# A nanobody against pyroglutamyl-peptidase I

The target was pyroglutamyl-peptidase I from Breoghania.

Target sequence: MGTQPKTLLVTGFGAFPGVPANPTEALIANLAAGDPLAGAGIEMRCHLLPVTWAMLEAELPALYGAHRPDAVVHFGVAARRAMVCIESRARNAASGLDAAGCCRPGHSLLAPGGPLARSSTLPTGRLVSAVEACGVRARVSRDAGAYLCNATLWTSLAQGIPSVFMHMPLPGAGDPADTRPDAEGQARAARAVLATVSAHLNR

Starting nanobody, numbered sequentially along the chain: QVQLQESGGGLVQAGGSLRLSCAASGSLFGIIAMGWYRQAPGKQRELVAVISSVGTFYADSVKGRFTISRDNAKNTVYLQMDSLRPEDTAVYYCNALPVDLSQPMYWGQGTQVTVSS

Backbone model:
């Protein structure tokens, strides 16, 4: 009787009509094309999420049903951060209008009556160490904001699925004063995180 | 931080035209698109048009009648509104879309457009 393979759901955010591709879209395409988990016995499922509040009740739950993932890694951009942030926590908070011009009707909370926060059960300290081992600066963060990045992590954690959100800075341009990873460095960091989550799932 | 200020709204008869302007100030770092939304009384805000470095997008209800454009030297986005109809009556909002989804979009205060029959 062989070991049943586990599934890792990997997401980024997709484009909105008339809007340039989100950097996580290119990253997800790169990961899908060169599957970093091909020898690990983990099935990776890569998807792009629409930039809407409705996604939390439609596309994202459909992915849970279709793939029944054992873990989730979400990717997003944090344009004002200088390093990779491994988000260890999502807040029960929702603010702002989405790309369709919608807010969450009547709510400033993702789950009225629910807990104030949900924490990742993945080894976020090890994820930071893995990113730093590939030459990219990283830290654990407890504040993913109060918008779609935070809400996406919240929703996966609310399913009881081990989940983390990886915030990526904008790619660096190679200026010596600019310590942000370039696109290749970001891909290395993402692969290191996925490999570390995969190893965690196989223990 | 981006600040957005709309202008150009007003009263116009059906079949007429208006040109809305949205001046952006502050840092546009990480802004990948700008657009126009509208909100009629008792309705949800809806997308009207978007402009970015890769092109434009229009809601079906305004396609062929409205044109979004921008002047990069002035950091200003325009909405040329032709063949106006009473159902175009709304508050029109400018917005700016950040690539960073830890923070919401930026919105202007809105400008009223009223189309009389």
């Amino acid at each position: 009787m062989g070991t049943q393979p586990k599934t890792l759901l990997v997401t980024g955010f997709g484009a909105f009509p008339g809007v340039p591709a989100n950097p996580t879209e290119a990253l997800i395409a790169n990961l899908a094309a060169g599957d970093p988990l091909a020898g690990a016995g983990i099935e990776m499922r890569c998807h792009l999420l629409p930039v809407t509040w409705a996604m939390l009740e439609a596309e994202l739950p459909a992915l849970y049903g279709a793939h029944r993932p054992d873990a989730v890694v979400h990717f997003g951009v944090a344009a004002r951060r200088a390093m990779v942030c491994i988000e260890s926590r999502a807040r029960n908070a929702a603010s702002g209008l989405d790309a369709a011009g919608c807010c969450r009707p009547g709510h400033s909370l993702l789950a009225p009556g629910g807990p104030l926060a949900r924490s990742s059960t993945l080894p976020t300290g090890r994820l930071v160490s893995a990113v730093e081992a590939c030459g990219v600066r990283a830290r654990v963060s407890r504040d993913a904001g109060a918008y779609l990045c935070n809400a996406t992590l919240w929703t996966s954690l609310a399913q009881g699925i081990p989940s983390v959100f990886m915030h990526m800075p904008l790619p660096g341009a190679g200026d010596p004063a600019d310590t942000r990873p370039d696109a290749e460095g970001q891909a290395r960091a993402a692969r290191a995180v996925l490999a570390t989550v995969s190893a965690h799932l196989n223990r | 931080q981006v600040q957005l200020q709309e202008s150009g709204g007003g009263l116009v008869q059906a079949g007429g035209s208006l040109r809305l302007s949205c001046a952006a100030s502050g840092s546009l770092f990480g802004i990948i698109a700008m657009g126009w939304y509208r909100q009629a009384p008792g309705k949800q805000r809806e997308l009207v048009a978007v402009i970015s470095s890769v092109g434009t997008f229009y809601a079906d209800s305004v396609k062929g009648r409205f044109t979004i454009s921008r002047d990069n030297a002035k950091n200003t986005v325009y909405l040329q509104m032709d063949s106006l109809r009473p159902e175009d009556t709304a508050v029109y909002y400018c917005n700016a879309l950040p690539v960073d989804l830890s923070q919401p979009m930026y919105w202007g205060q809105g400008t009223q457009v009223t189309v009389s029959s």

Every structure and binding outcome here was computed, and nothing was measured.

## CDR3 and the flanking loops

The first mutant changed binder Ser102 to Pro. This CDR3 serine grazed target residues 144 to 147, Cys149 and His167. The predicted effect on binding, judged against the starting design, was a reduction. No reliable pose emerged, perhaps because proline constrained the neighboring backbone.

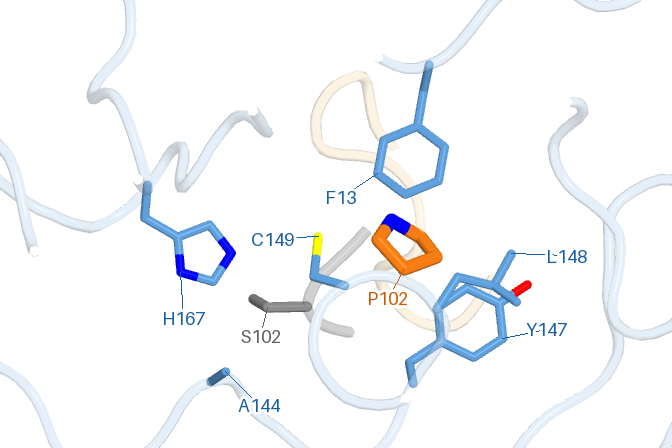
Ser102 to Pro laid onto the earlier pose near target Tyr147 and Cys149, with the old side chain gray, the new one orange and target residues blue. Throughout, dashed lines are the polar contacts of just the one model drawn; the description keeps to bonds found in a majority of the models.

The next mutant combined Ile32 to Leu, Val54 to Leu, Gly55 to Tyr and Ser102 to Thr. Ile32 and Val54 had rested on target Val19, Val54 also on Pro20, while Gly55 and Ser102 made only glancing contacts. Together they made predicted binding about the same. Tyr55 met target Pro20 and Thr102 met Ala78 and His167, but both leucines lost packing, so gains may have offset losses.

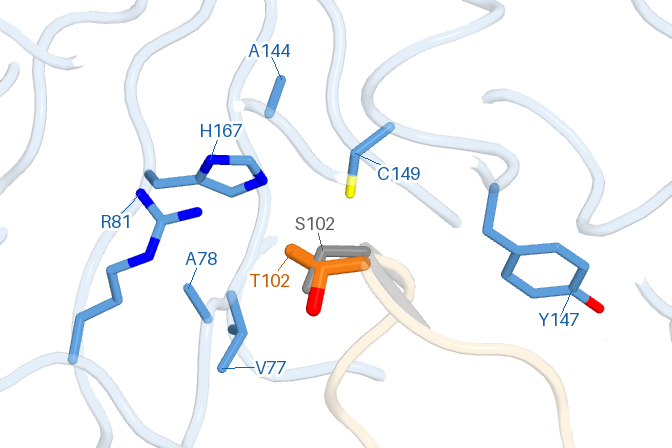
Ser102 to Thr near target Ala78 and His167.

Binder Ala33, which lay against target Val19 in the starting design, was changed to Arg. This weakened predicted binding. The complex could not be modelled with confidence, and a long, charged side chain may have been hard to accommodate beside the valine.

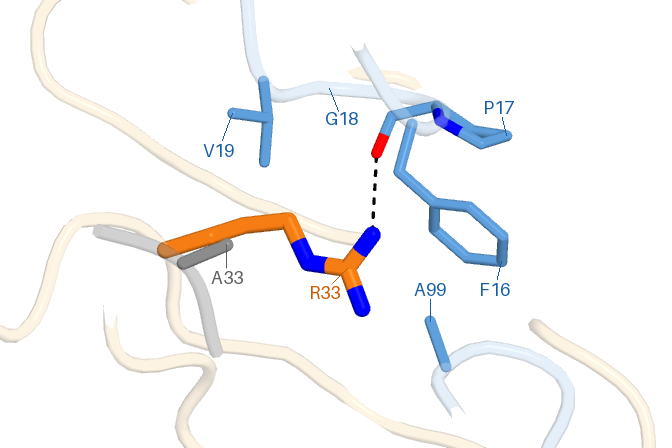
Ala33 to Arg near target Phe16 and Val19.

Ser52 to Leu, Val54 to Asn, Leu101 to Ile and Pro104 to Ala came together. Ser52 had hydrogen-bonded to target Gly18, Val54 touched Val19 and Pro20, and Pro104 touched Gly96 and Tyr147. Leu101 sat among target Phe13, Val51 and Tyr147, with backbone hydrogen bonds to Leu148 and Cys149. Adding these substitutions was expected to weaken binding. Without a dependable pose, none could be singled out.

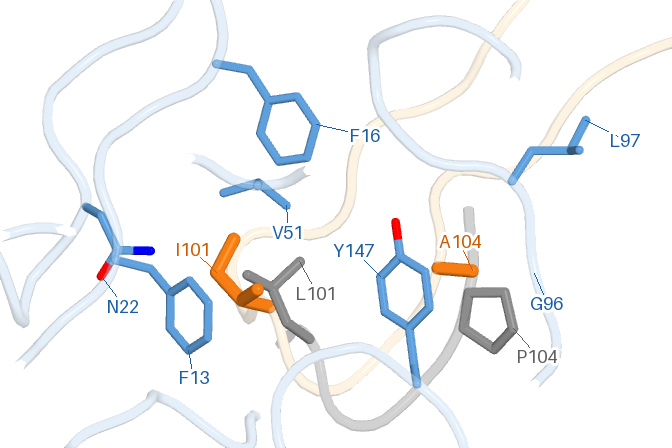
Leu101 to Ile and Pro104 to Ala near target Phe13, Val51 and Tyr147.

Pro104 to Ala was then tried alone, replacing the ring that lay against target Gly96 and Tyr147. This mutant was predicted to bind more strongly and became the running best. Alanine kept both contacts, while binder Leu97 and Met105 reached target Phe16 and binder Leu47 left it. Removing the ring may have let CDR3 settle differently.

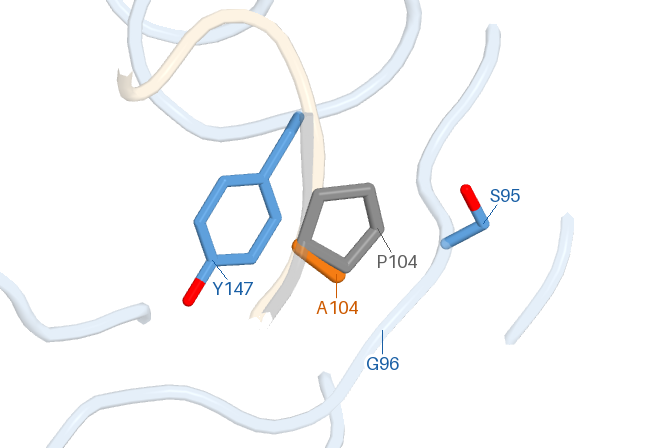
Pro104 to Ala beside target Gly96 and Tyr147.

The next mutant carried Ile32 to Arg, Val50 to Asp, Gly55 to Asn and Leu101 to Met. Ile32 had touched target Val19, Val50 and Gly55 skimmed the Gly18 region, and Leu101 filled its hydrophobic pocket. Against the running best, the predicted effect was roughly neutral. Arg32 formed a salt bridge with target Glu25, while Met101 kept Phe13 but lost its other packing and shifted its backbone bonding to Val77. These changes may have cancelled.

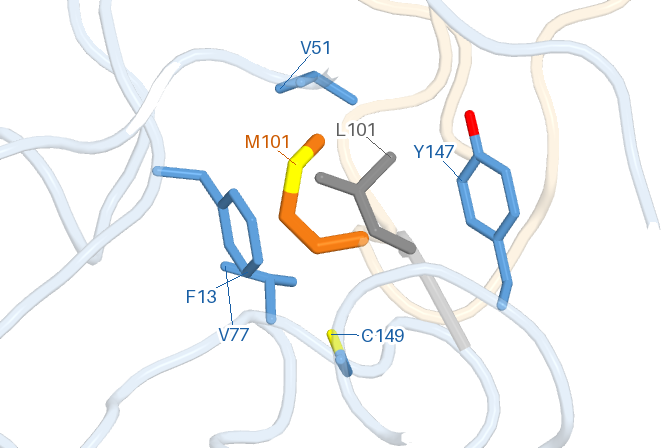
Leu101 to Met near target Phe13 and Val77.

## The face toward target Phe16 and Pro20

Binder Leu97, in contact with target Phe16 and Val19, was changed to Asn. This made predicted binding far stronger, and the mutant became the running best. Asn97 retained only Phe16, but framework Gln44 and Arg45 reached target Ala100, Arg45 through a backbone hydrogen bond. Binder Phe29 lost its packing and Ser52 its hydrogen bond. The gain may have come from a reseating of the whole nanobody.

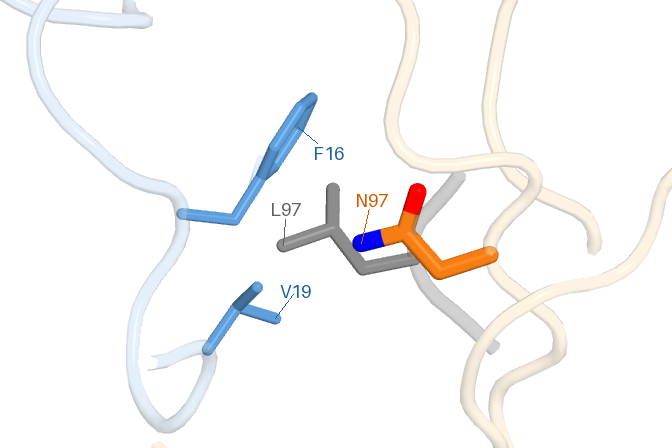
Leu97 to Asn beside target Phe16 and Val19.

Binder Val54, now resting on target Pro20 alone, was changed to Glu. This left predicted binding essentially unchanged and was not kept. Glutamate still touched Pro20, although binder Gln44 lost target Ala100. The position was probably exposed enough to tolerate a charge.

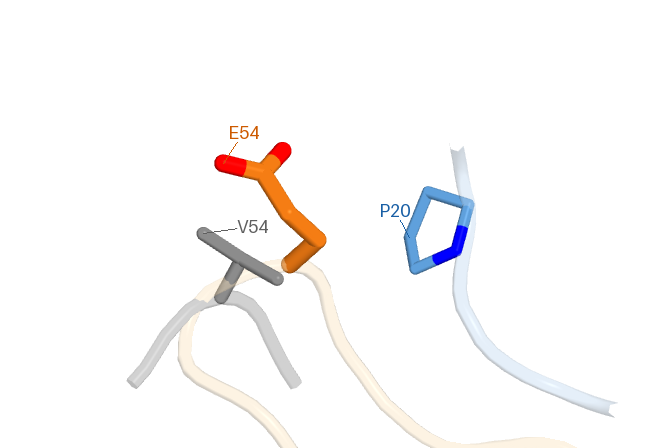
Val54 to Glu beside target Pro20.

## The CDR3 tip and CDR1

Ile32 to Ala, Asn97 to Leu, Leu101 to Ile and Ser102 to Gly followed. Ile32 had grazed target Leu170, Asn97 touched Phe16, and Leu101 occupied the pocket, with Ser102 loosely placed beside it. Adding this set was expected to make binding far weaker. No trustworthy pose was found. Undoing Asn97 probably contributed, and isoleucine may have fitted the pocket poorly, but neither was isolated here.

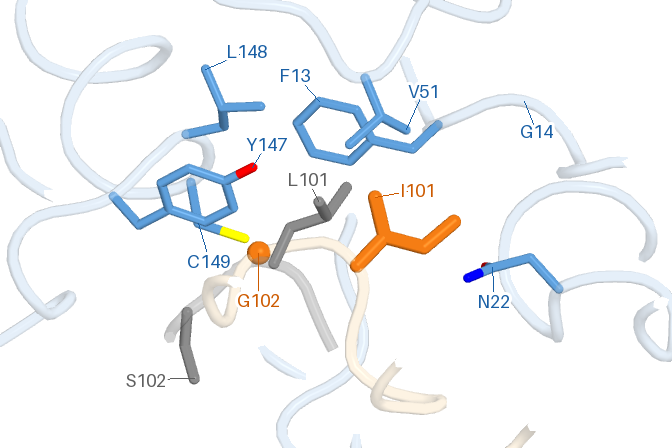
Leu101 to Ile and Ser102 to Gly near target Phe13, Tyr147 and Cys149.

Binder Leu101 alone was changed to Phe. In the running best it contacted target Phe13, Phe16, Val51, Tyr147 and Leu148. This mutant was predicted to bind far less strongly. The backbone hydrogen bonds survived, but packing against Tyr147 and Leu148 disappeared, suggesting that a broad, flat ring matched the pocket less well than leucine.

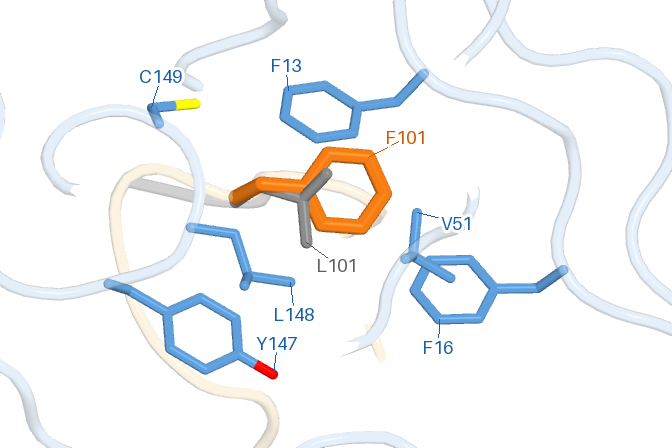
Leu101 to Phe among target Phe13, Phe16, Val51 and Tyr147.

Binder Gly30, which had no consistent target contact, was changed to Ser. The computed effect on binding was a reduction. Serine merely brushed target Arg80. Far away, binder Tyr37 traded packing on target Ala99 for a hydrogen bond, and the framework lost its backbone bond to Ala100. The local contacts did not explain this shift.

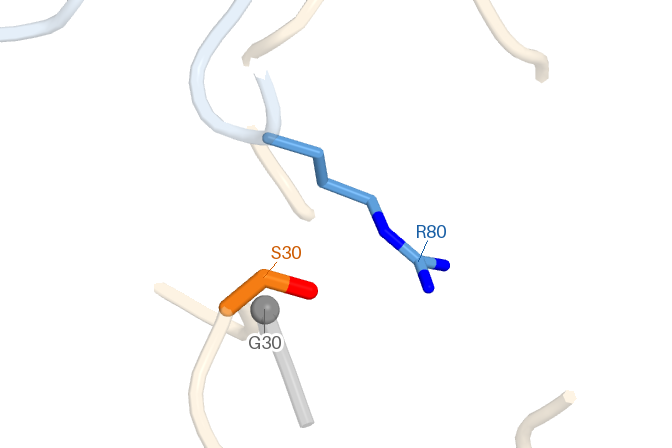
Gly30 to Ser near target Arg80.

Phe29 to Asn, Gly30 to Ala, Ile32 to Val and Asp100 to Tyr were combined. The Phe29 backbone had bonded to target Arg80, while Gly30 and Ile32 touched little. Asp100 had lain along target Val77 to Ala79 and hydrogen-bonded to the Ala79 backbone. The set made predicted binding far weaker, with no convincing pose. Losing the aspartate's bond was one possible cause among several.

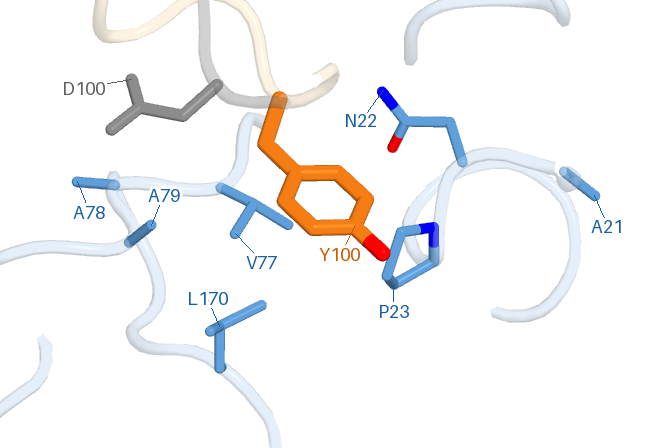
Asp100 to Tyr near target Val77, Ala78 and Ala79.

## CDR2 and the rim of the pocket

The next mutant joined Ala33 to Met, Val54 to Leu, Phe57 to Glu and Leu101 to Tyr. Ala33 had brushed target Val19, Val54 touched Pro20, Phe57 touched Gly18, and Leu101 held the pocket. These substitutions greatly weakened predicted binding. Met33 gained packing, while Leu54 and Glu57 loosened. Tyr101 added hydrogen bonds to target Gly14 and Val77 but lost packing on Tyr147 and Leu148, as phenylalanine had, again suggesting a poor aromatic fit.

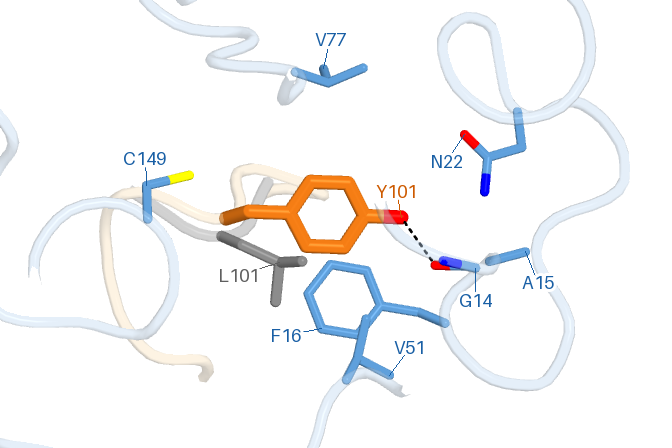
Leu101 to Tyr near target Gly14, Phe16 and Val77.

Ala33 to Thr, Val54 to Glu, Phe57 to Thr and Val99 to Leu came next. The first three residues had bordered target Val19, Pro20 and Gly18, respectively, and Val99 lay against Phe16 and Val19. Adding this set was expected to tighten binding, and it became the running best. Thr57 hydrogen-bonded to the Gly18 backbone, Leu99 kept both hydrophobic partners, Thr33 still grazed Val19, and Glu54 had no stable contact. The new bond or leucine's longer reach may have helped, though neither was tested alone.

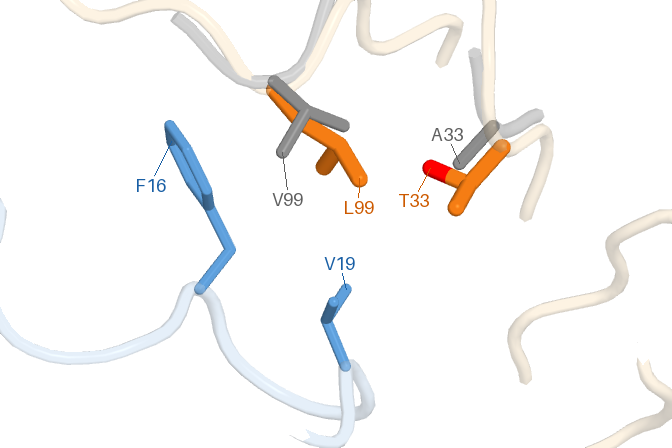
Val99 to Leu and Ala33 to Thr near target Phe16 and Val19.

Binder Ser102, still in only light contact with the pocket's rim, was changed to Arg. This mutant was predicted to bind less strongly. Arginine packed against target Ala78 and His167 and formed a salt bridge with Asp143, but it also approached Arg81. Repulsion or crowding may have outweighed the new contacts.

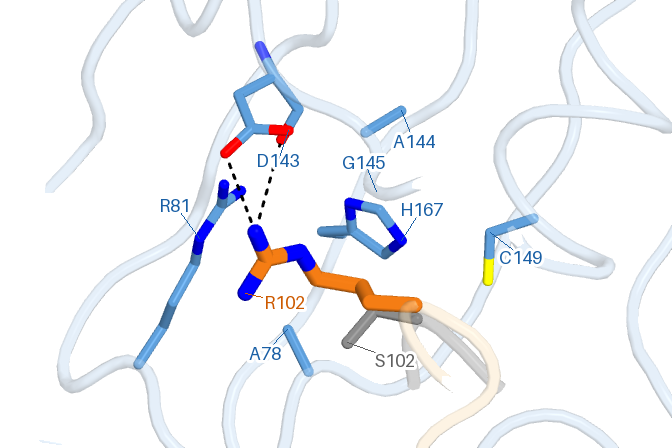
Ser102 to Arg near target Arg81, Asp143 and His167.

Binder Val50, which skimmed target Pro17 and Gly18, was changed to Asp. The predicted effect on binding was a large reduction. Aspartate found no stable partner, and binder Gln44 and Arg45 lost target Ala100. An unpaired charge may have disturbed this pose, although the same substitution had appeared in a neutral combination before Asn97 arrived, so its cost probably depended on context.

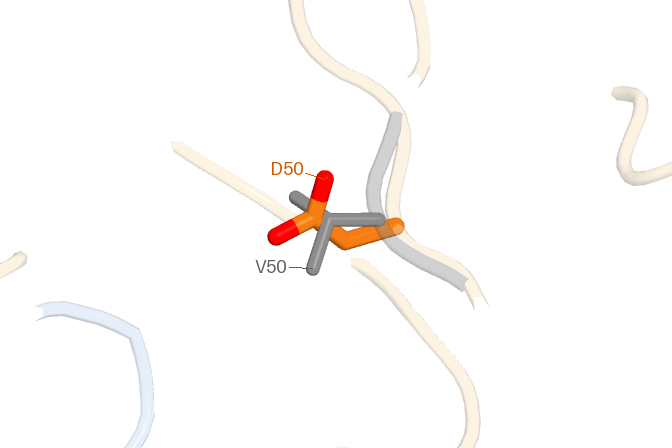
Val50 to Asp with the old binder laid onto the new pose, where no target residue is close enough to be drawn.

## The assembled interface

The best design overall carried Pro104 to Ala, Leu97 to Asn, Ala33 to Thr, Val54 to Glu, Phe57 to Thr and Val99 to Leu. It was predicted to bind far better than the starting nanobody, with a confidently modelled interface.

Final sequence: QVQLQESGGGLVQAGGSLRLSCAASGSLFGIITMGWYRQAPGKQRELVAVISSEGTTYADSVKGRFTISRDNAKNTVYLQMDSLRPEDTAVYYCNANPLDLSQAMYWGQGTQVTVSS

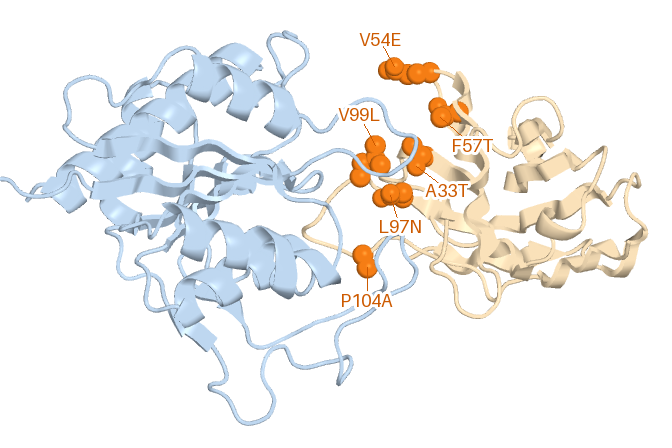
The final complex, with the target pale blue, the binder pale orange and side chains that differ from the start shown as orange spheres.

The predictions favored a CDR3 anchored by Leu101, its side chain among target Phe13, Phe16, Val51, Tyr147 and Leu148 and its backbone bonded to Leu148 and Cys149. Around it, they favored polar Asn97 against target Phe16, small Ala104 against Tyr147, and serine, or possibly threonine, at 102. The best design also placed aliphatic Leu99 on target Phe16 and Val19, and used Asp100 and Thr57 to bond to the backbone at Ala79 and Gly18, though these were not tested singly. Binder Tyr37, Gln44, Arg45, Met105 and Trp107 held the target loop from Leu97 to Gly101, while position 54 tolerated a charge.

The predictions disfavored aromatic rings at binder position 101, proline or arginine at 102, arginine at 33, serine at 30 and, in the final setting, aspartate at 50. Isoleucine at 101 and tyrosine at 100 were suspect only as parts of combinations. Throughout, an added hydrogen bond or salt bridge did not by itself ensure stronger predicted binding.